# A nanobody against citrate lyase acyl carrier protein

Our target was the citrate lyase acyl carrier protein from Bacillota: MKILNTAVAGTLESSDVYVKVEPSDTLEISIESVVYNQFAEEIRASVESVLNELGVESGKISINDKGAIDCVIQARVETAIKRAGGNH

Our starting nanobody, numbered sequentially along the chain, was: QVQLVESGGGLVQSGDSLRLSCTASGRLSDLDKLGWYRQAPGKRRELVADIDSGGNTNYADSVKGRFTISRDNTKDTVYLQMNSLKPEDTAVYYCNAFSEEKKTYYWGKGTQVTVSS

Predicted starting complex, target first:
């Protein structure tokens, strides 16, 4: 899949994650989290797993995590990418 | 915004050497960790080697003693010297960088390395 448009998913509420994706020629993953020092690598791995599964090779993915569990992070990333994929 | 471009991949025979290069469009000195990952068909992407801003290196057990990571900040380039290549080293090799200031991971598009027996 390709990120063709800017899209968002999720919220900034406690236990949620806010995900923004934007078109880019590079692949960049930016991570903010209330548990950054403890879990940044695990969050990165969860995001990259979804990118790999969906075949996303470029784009700017921005994560603002408010304590979401991995399956919520993955769901929001997938939703944002699908919203960014263009025509339905 | 950092663009990473890998080069130096190719087809070689078992026992050969290759050197991979990864050139950054920004200043390499602004990046806190640089590394090489690889992904063979049907496998997960795995760390091969990384180097931090203090020059500390880390290697996967499968490549220790054969591969060397180095950096040249004047050329904004990170290298992976691969000696004594084996068929098991066949993969797409990806350059990766991390900026602590921006909390951002950057990936290159990869370069193919194929080692025939």
């Amino acid at each position: 899949m390709k990120i063709l448009n800017t899209a968002v998913a999720g919220t900034l509420e406690s236990s949620d994650v806010y995900v923004k994706v934007e078109p880019s020629d590079t692949l960049e993953i930016s991570i903010e989290s209330v548990v950054y020092n403890q879990f940044a690598e695990e969050i990165r791995a969860s995001v990259e797993s979804v990118l790999n599964e969906l075949g996303v090779e470029s784009g700017k993915i921005s994560i603002n995590d408010k304590g979401a569990i991995d399956c919520v992070i993955q769901a929001r990333v997938e939703t944002a990418i699908k919203r960014a994929g263009g025509n339905h | 915004q950092v663009q990473l471009v890998e080069s130096g991949g190719g087809l070689v025979q078992s026992g050969d050497s290759l050197r991979l290069s990864c050139t950054a469009s920004g200043r390499l000195s602004d990046l806190d960790k640089l590394g090489w990952y690889r992904q063979a068909p049907g496998k997960r992407r795995e760390l091969v080697a990384d180097i931090d801003s203090g020059g500390n290196t880390n290697y996967a057990d499968s490549v220790k003693g054969r591969f060397t990571i180095s950096r040249d900040n004047t050329k904004d380039t990170v290298y992976l010297q691969m000696n004594s290549l084996k068929p098991e080293d066949t993969a797409v090799y990806y350059c990766n960088a991390f900026s602590e200031e921006k909390k951002t991971y950057y990936w290159g598009k990869g370069t193919q390395v194929t080692v025939s027996s």

Every structure here was computed, and every verdict on binding came from a prediction, not a measurement.

## CDR3 and the target's strand

We began with Thr104Ile in the binder's CDR3, where threonine packed against target Ser30 and hydrogen-bonded to it. Predicted affinity fell. Isoleucine kept the packing but had no hydroxyl for the bond, and binder Lys103 lost its salt bridge to target Glu32. Either loss may have mattered.

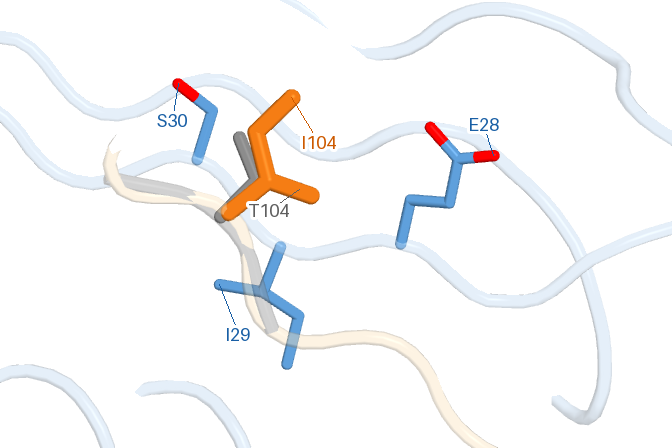
Thr104Ile beside target Glu28, Ile29 and Ser30, with the old side chain gray, the new one orange and target residues blue. Here and below, any dashes link polar atoms that lie close in one sampled model; a bond that most other predictions lack is treated as absent in the text.

Next came Phe98Ser, at a CDR3 residue that only grazed target Tyr36. This variant ranked lower. Serine made no lasting contact, and binder Tyr105 lost a hydrogen bond to target Glu41, so the ring may have been supporting the loop.

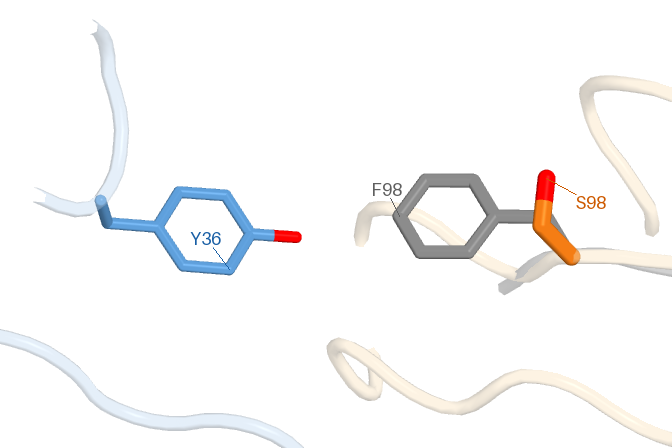
Phe98Ser near target Tyr36.

Then Thr104Ile was paired with Tyr106Arg. Threonine had bonded to target Ser30, and tyrosine had rested against target Glu28. Predicted affinity rose, and this variant became the parent sequence. Ile104 packed on both target residues, while Arg106 formed a salt bridge with Glu28.

The framework's contacts changed too. Binder Arg44 and Arg45 reached target Asn52, and Arg45 bonded to the backbone of target Glu57. Binder Gln3 left target Thr26, and binder Trp107 lost its hydrogen bond to target Glu48. Since Thr104Ile alone had ranked lower, arginine evidently made the difference, at least alongside isoleucine.

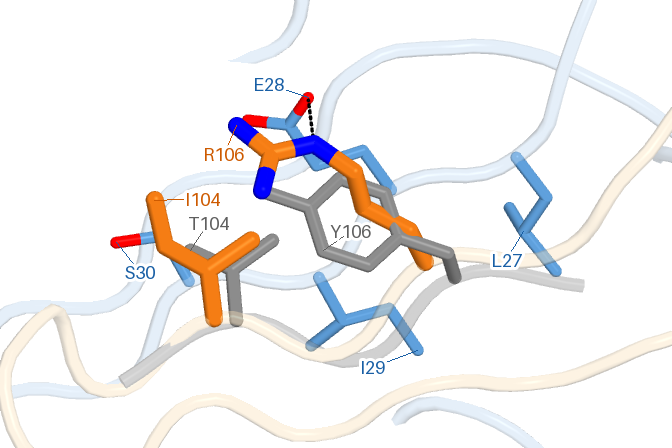
Thr104Ile and Tyr106Arg along target Leu27 to Ser30.

Arg106Thr replaced the arginine that paired with target Glu28. The ranking hardly moved, and we kept the parent sequence. Threonine only brushed target Leu27 and Glu28, so the salt bridge was apparently dispensable.

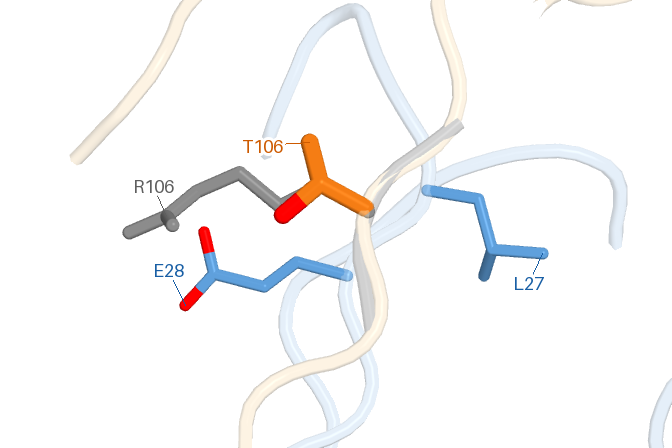
Arg106Thr beside target Leu27 and Glu28.

Now consider Lys103Gly with Tyr105Lys. These CDR3 residues made backbone hydrogen bonds to target Ile31 and Ile29, respectively, and their side chains lay against target Tyr36 and Arg44. The variant was expected to be a much weaker binder, and it had no reliable docked position. Glycine may have loosened the strand pairing, or lysine may have been repelled by the target's arginine.

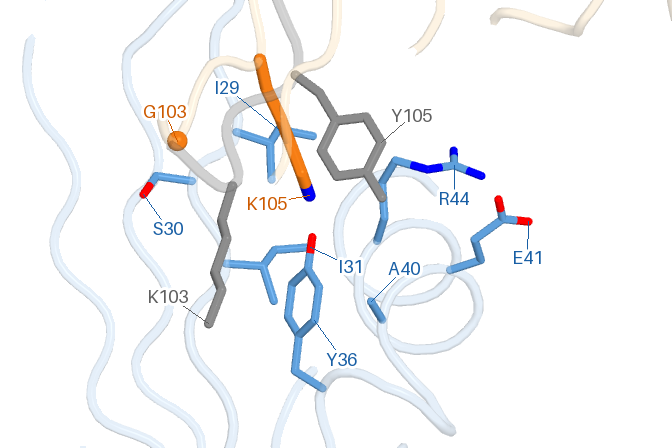
Lys103Gly and Tyr105Lys, overlaid on the parent's pose, near target Ile29, Ile31, Tyr36 and Arg44.

Arg106Ile again replaced the binder's partner for target Glu28. Predicted affinity dropped sharply, and the model could not place the binder with confidence. Lost charge alone could not explain this, given the threonine result. Perhaps a wholly nonpolar side chain was a poor neighbor for the carboxylate.

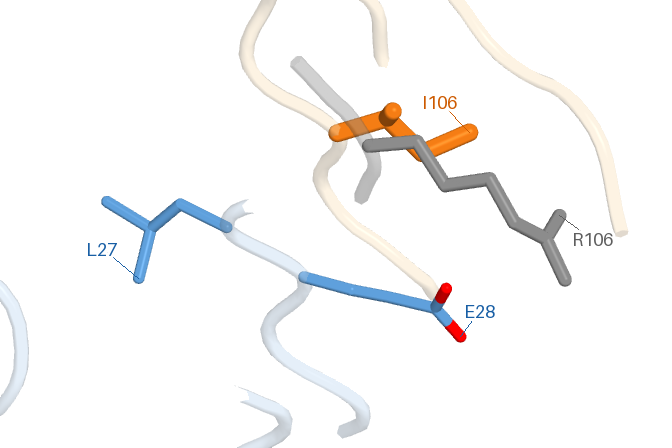
Arg106Ile beside target Leu27 and Glu28.

## Between the target's strand and helix

Tyr105Trp changed the residue that bonded to the backbone of target Ile29 and leaned on target Arg44, in the helix. This variant ranked higher and became the parent sequence. Tryptophan kept both contacts and added packing on target Ile31. Its larger ring probably filled the space between strand and helix more completely.

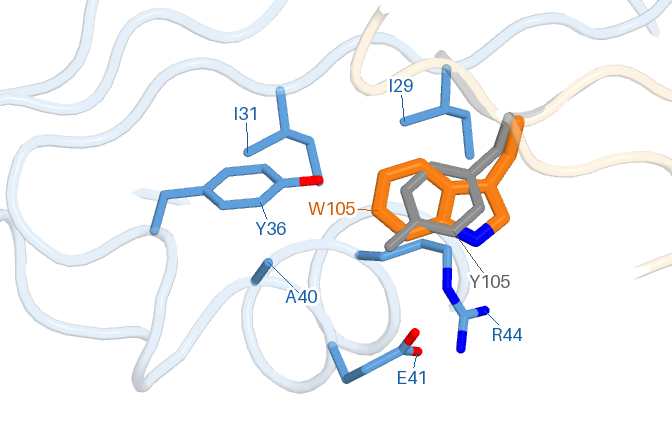
Tyr105Trp among target Ile29, Ile31, Ala40, Glu41 and Arg44.

Over in CDR1, Asp30Ser changed a residue with no persistent target contact. Predicted affinity was essentially unchanged, and the parent sequence stayed. Serine did not engage the target either, which likely explained the indifference.

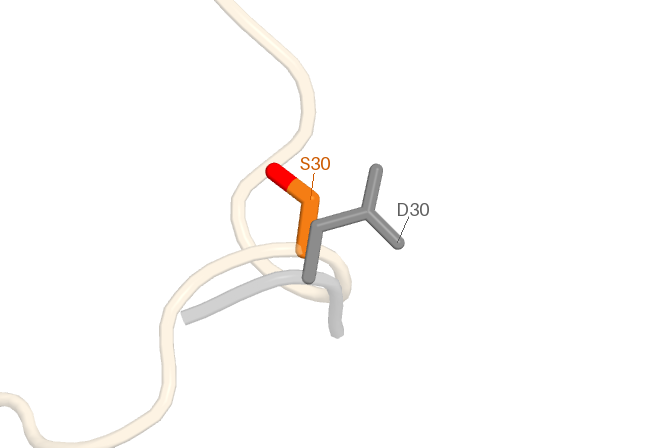
Asp30Ser, with no target residue close enough to draw.

Back in CDR3, Glu100Ile came with Arg106Tyr. Glutamate had skimmed target Tyr36, and arginine had paired with target Glu28. The result was a far poorer predicted binder. Ile100 made no steady contact, and Tyr106 packed on Glu28 without a salt bridge.

The framework reverted as well, losing target Asn52 and Glu57 while regaining the Thr26 contact and the Glu48 hydrogen bond. That suggested position 106 influenced how the framework sat, although Glu100Ile could have shared in the decline.

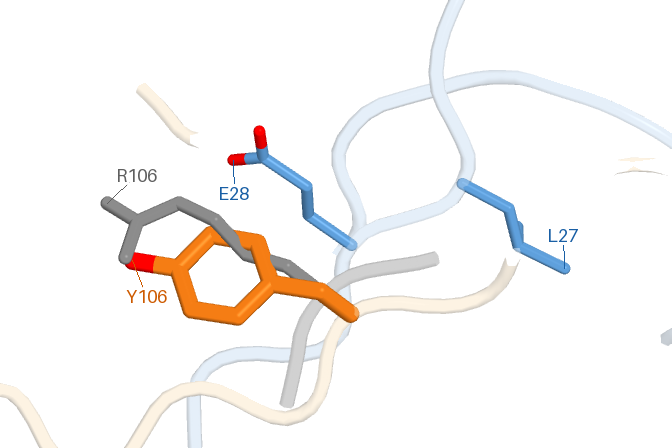
Arg106Tyr beside target Leu27 and Glu28.

## Around target Tyr36 and the neighboring strand

Phe98Tyr and Glu100Lys changed two binder residues that each lightly touched target Tyr36. Together they were expected to help, and we carried both into the parent sequence. Tyr98 hydrogen-bonded to Tyr36, Lys100 grazed target Tyr36 and Asn37, and binder Trp105 gained packing on target Ala40. The new hydroxyl offered one explanation, and added positive charge near an acidic surface offered another. Neither mutation was tested alone.

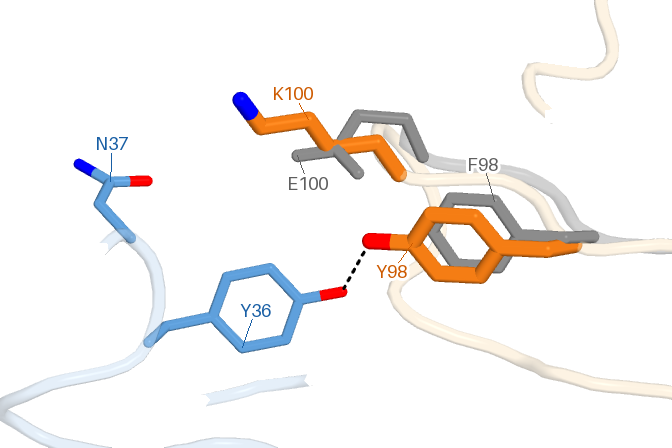
Phe98Tyr and Glu100Lys near target Tyr36 and Asn37.

Then came Tyr98Asn with Lys103Leu. Tyrosine had bonded to target Tyr36. Lysine had packed on that same ring, held the backbone of target Ile31 and, in this parent sequence, formed a salt bridge with target Glu32. The variant ranked far lower, with no dependable binding geometry. Asparagine may have been too short to reach, and leucine offered no charge for Glu32.

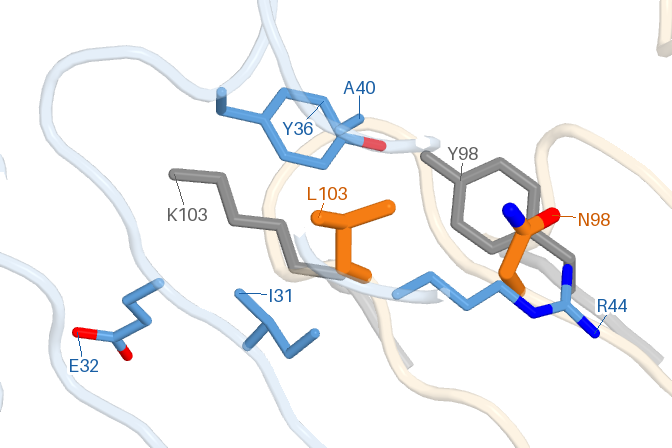
Tyr98Asn and Lys103Leu near target Ile31, Glu32 and Tyr36.

Tyr98Arg with Ile104Leu replaced the hydrogen-bond partner of target Tyr36 and the side chain lying across target Glu28 and Ser30. Predicted affinity fell steeply, and the placement became uncertain. Losing the ring could have unsettled the loop, or leucine may have suited a strand less well than beta-branched isoleucine.

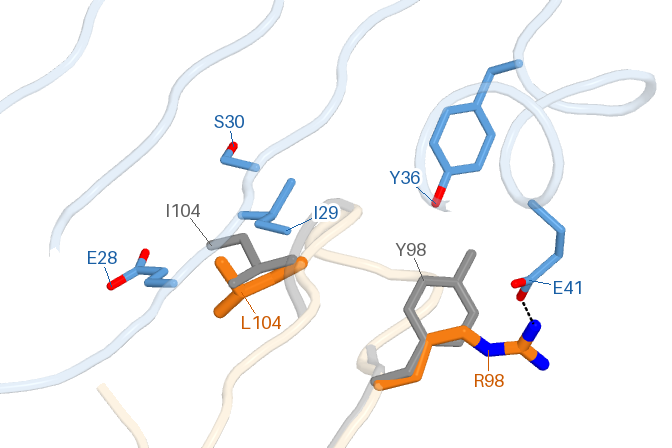
Tyr98Arg and Ile104Leu near target Glu28, Ser30 and Tyr36.

Lys100Tyr with Lys103Glu changed two lysines, one grazing target Tyr36 and Asn37, the other paired with target Glu32. This combination was expected to hurt badly. No trustworthy complex emerged. Glutamate facing Glu32 was a plausible cause, though the tyrosine's share remained unknown.

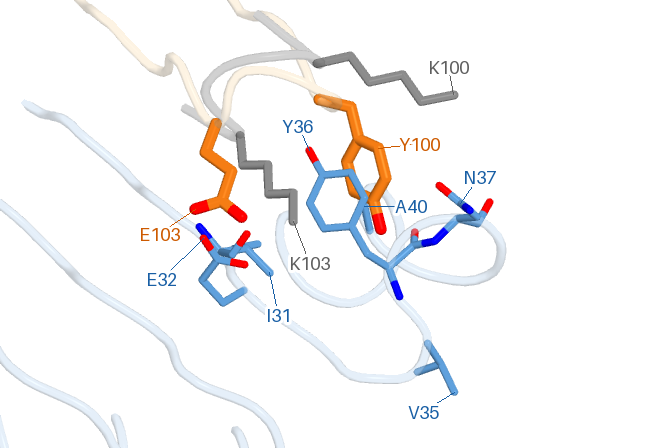
Lys100Tyr and Lys103Glu, overlaid on the parent's pose, near target Glu32, Tyr36 and Asn37.

Trp105Phe changed the ring that packed against target Ile31, Ala40 and Arg44. This was a poorer predicted binder. Phenylalanine kept the backbone bond to target Ile29 and touched target Ile31, Glu41 and Arg44, but lost Ala40. Binder Arg106 also stopped packing on target Glu28. As with tyrosine, a single ring seemed to fill this site less well.

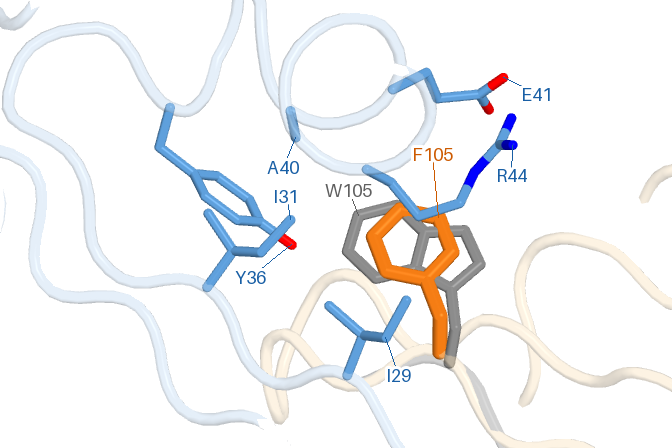
Trp105Phe among target Ile31, Ala40, Glu41 and Arg44.

Lys103Glu with Arg106Met replaced the binder's salt-bridge partners for target Glu32 and Glu28. The variant was expected to be a far weaker binder, and the model found no convincing arrangement. Both ion pairs were ruled out, and like charges probably repelled at Glu32.

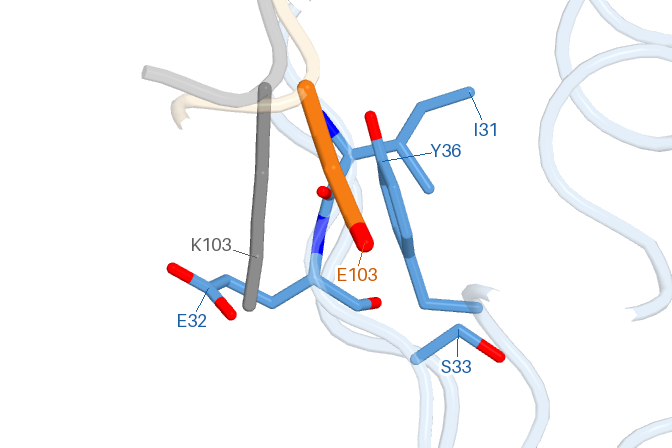
Lys103Glu, overlaid on the parent's pose, near target Ile31, Glu32 and Tyr36.

We also saw Lys103Glu by itself, replacing the lysine that held target Ile31, Glu32 and Tyr36. Predicted affinity plunged. The binder shifted to a different pose, where Glu103 had no stable contact. So this charge reversal was enough on its own, most likely through repulsion from Glu32.

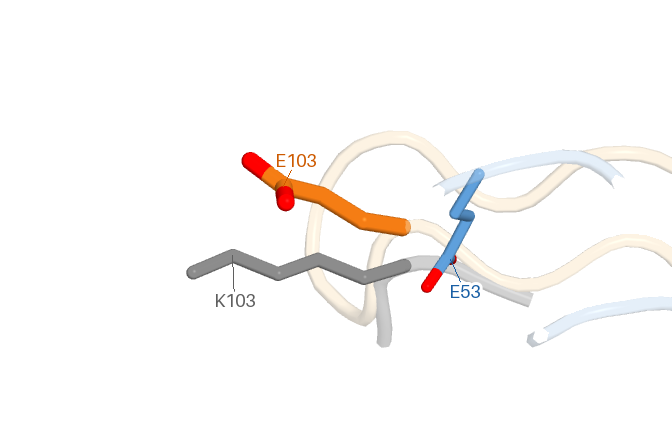
Lys103Glu near target Glu53, with the parent binder overlaid on the new pose.

## The whole interface

The best design carried Phe98Tyr, Glu100Lys, Thr104Ile, Tyr105Trp and Tyr106Arg. It ranked far above the start, with a confidently predicted interface.

Its sequence was: QVQLVESGGGLVQSGDSLRLSCTASGRLSDLDKLGWYRQAPGKRRELVADIDSGGNTNYADSVKGRFTISRDNTKDTVYLQMNSLKPEDTAVYYCNAYSKEKKIWRWGKGTQVTVSS

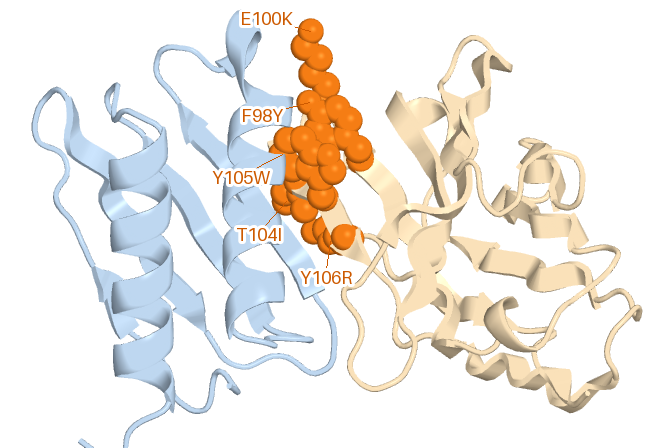
The final complex, with the target pale blue, the binder pale orange and the mutated side chains as orange spheres.

So what did this target want? The predictions favored a binder strand paired with the target's, through backbone bonds from binder positions 103, 105 and 107 to target Ile31, Ile29 and Leu27. They favored lysine at 103, facing target Glu32, and tryptophan at 105, between strand and helix. At 106, arginine or threonine served about equally well. Isoleucine at 104 was part of a gain only alongside Arg106, and tyrosine at 98, bonded to target Tyr36, came paired with lysine at 100.

Around that core, binder Lys33 formed a modelled salt bridge with target Glu41, and the framework's Arg44 and Arg45 met target Asn52. The predictions argued most clearly against glutamate at 103, isoleucine at 106, a smaller ring at 105 and serine in place of the ring at 98.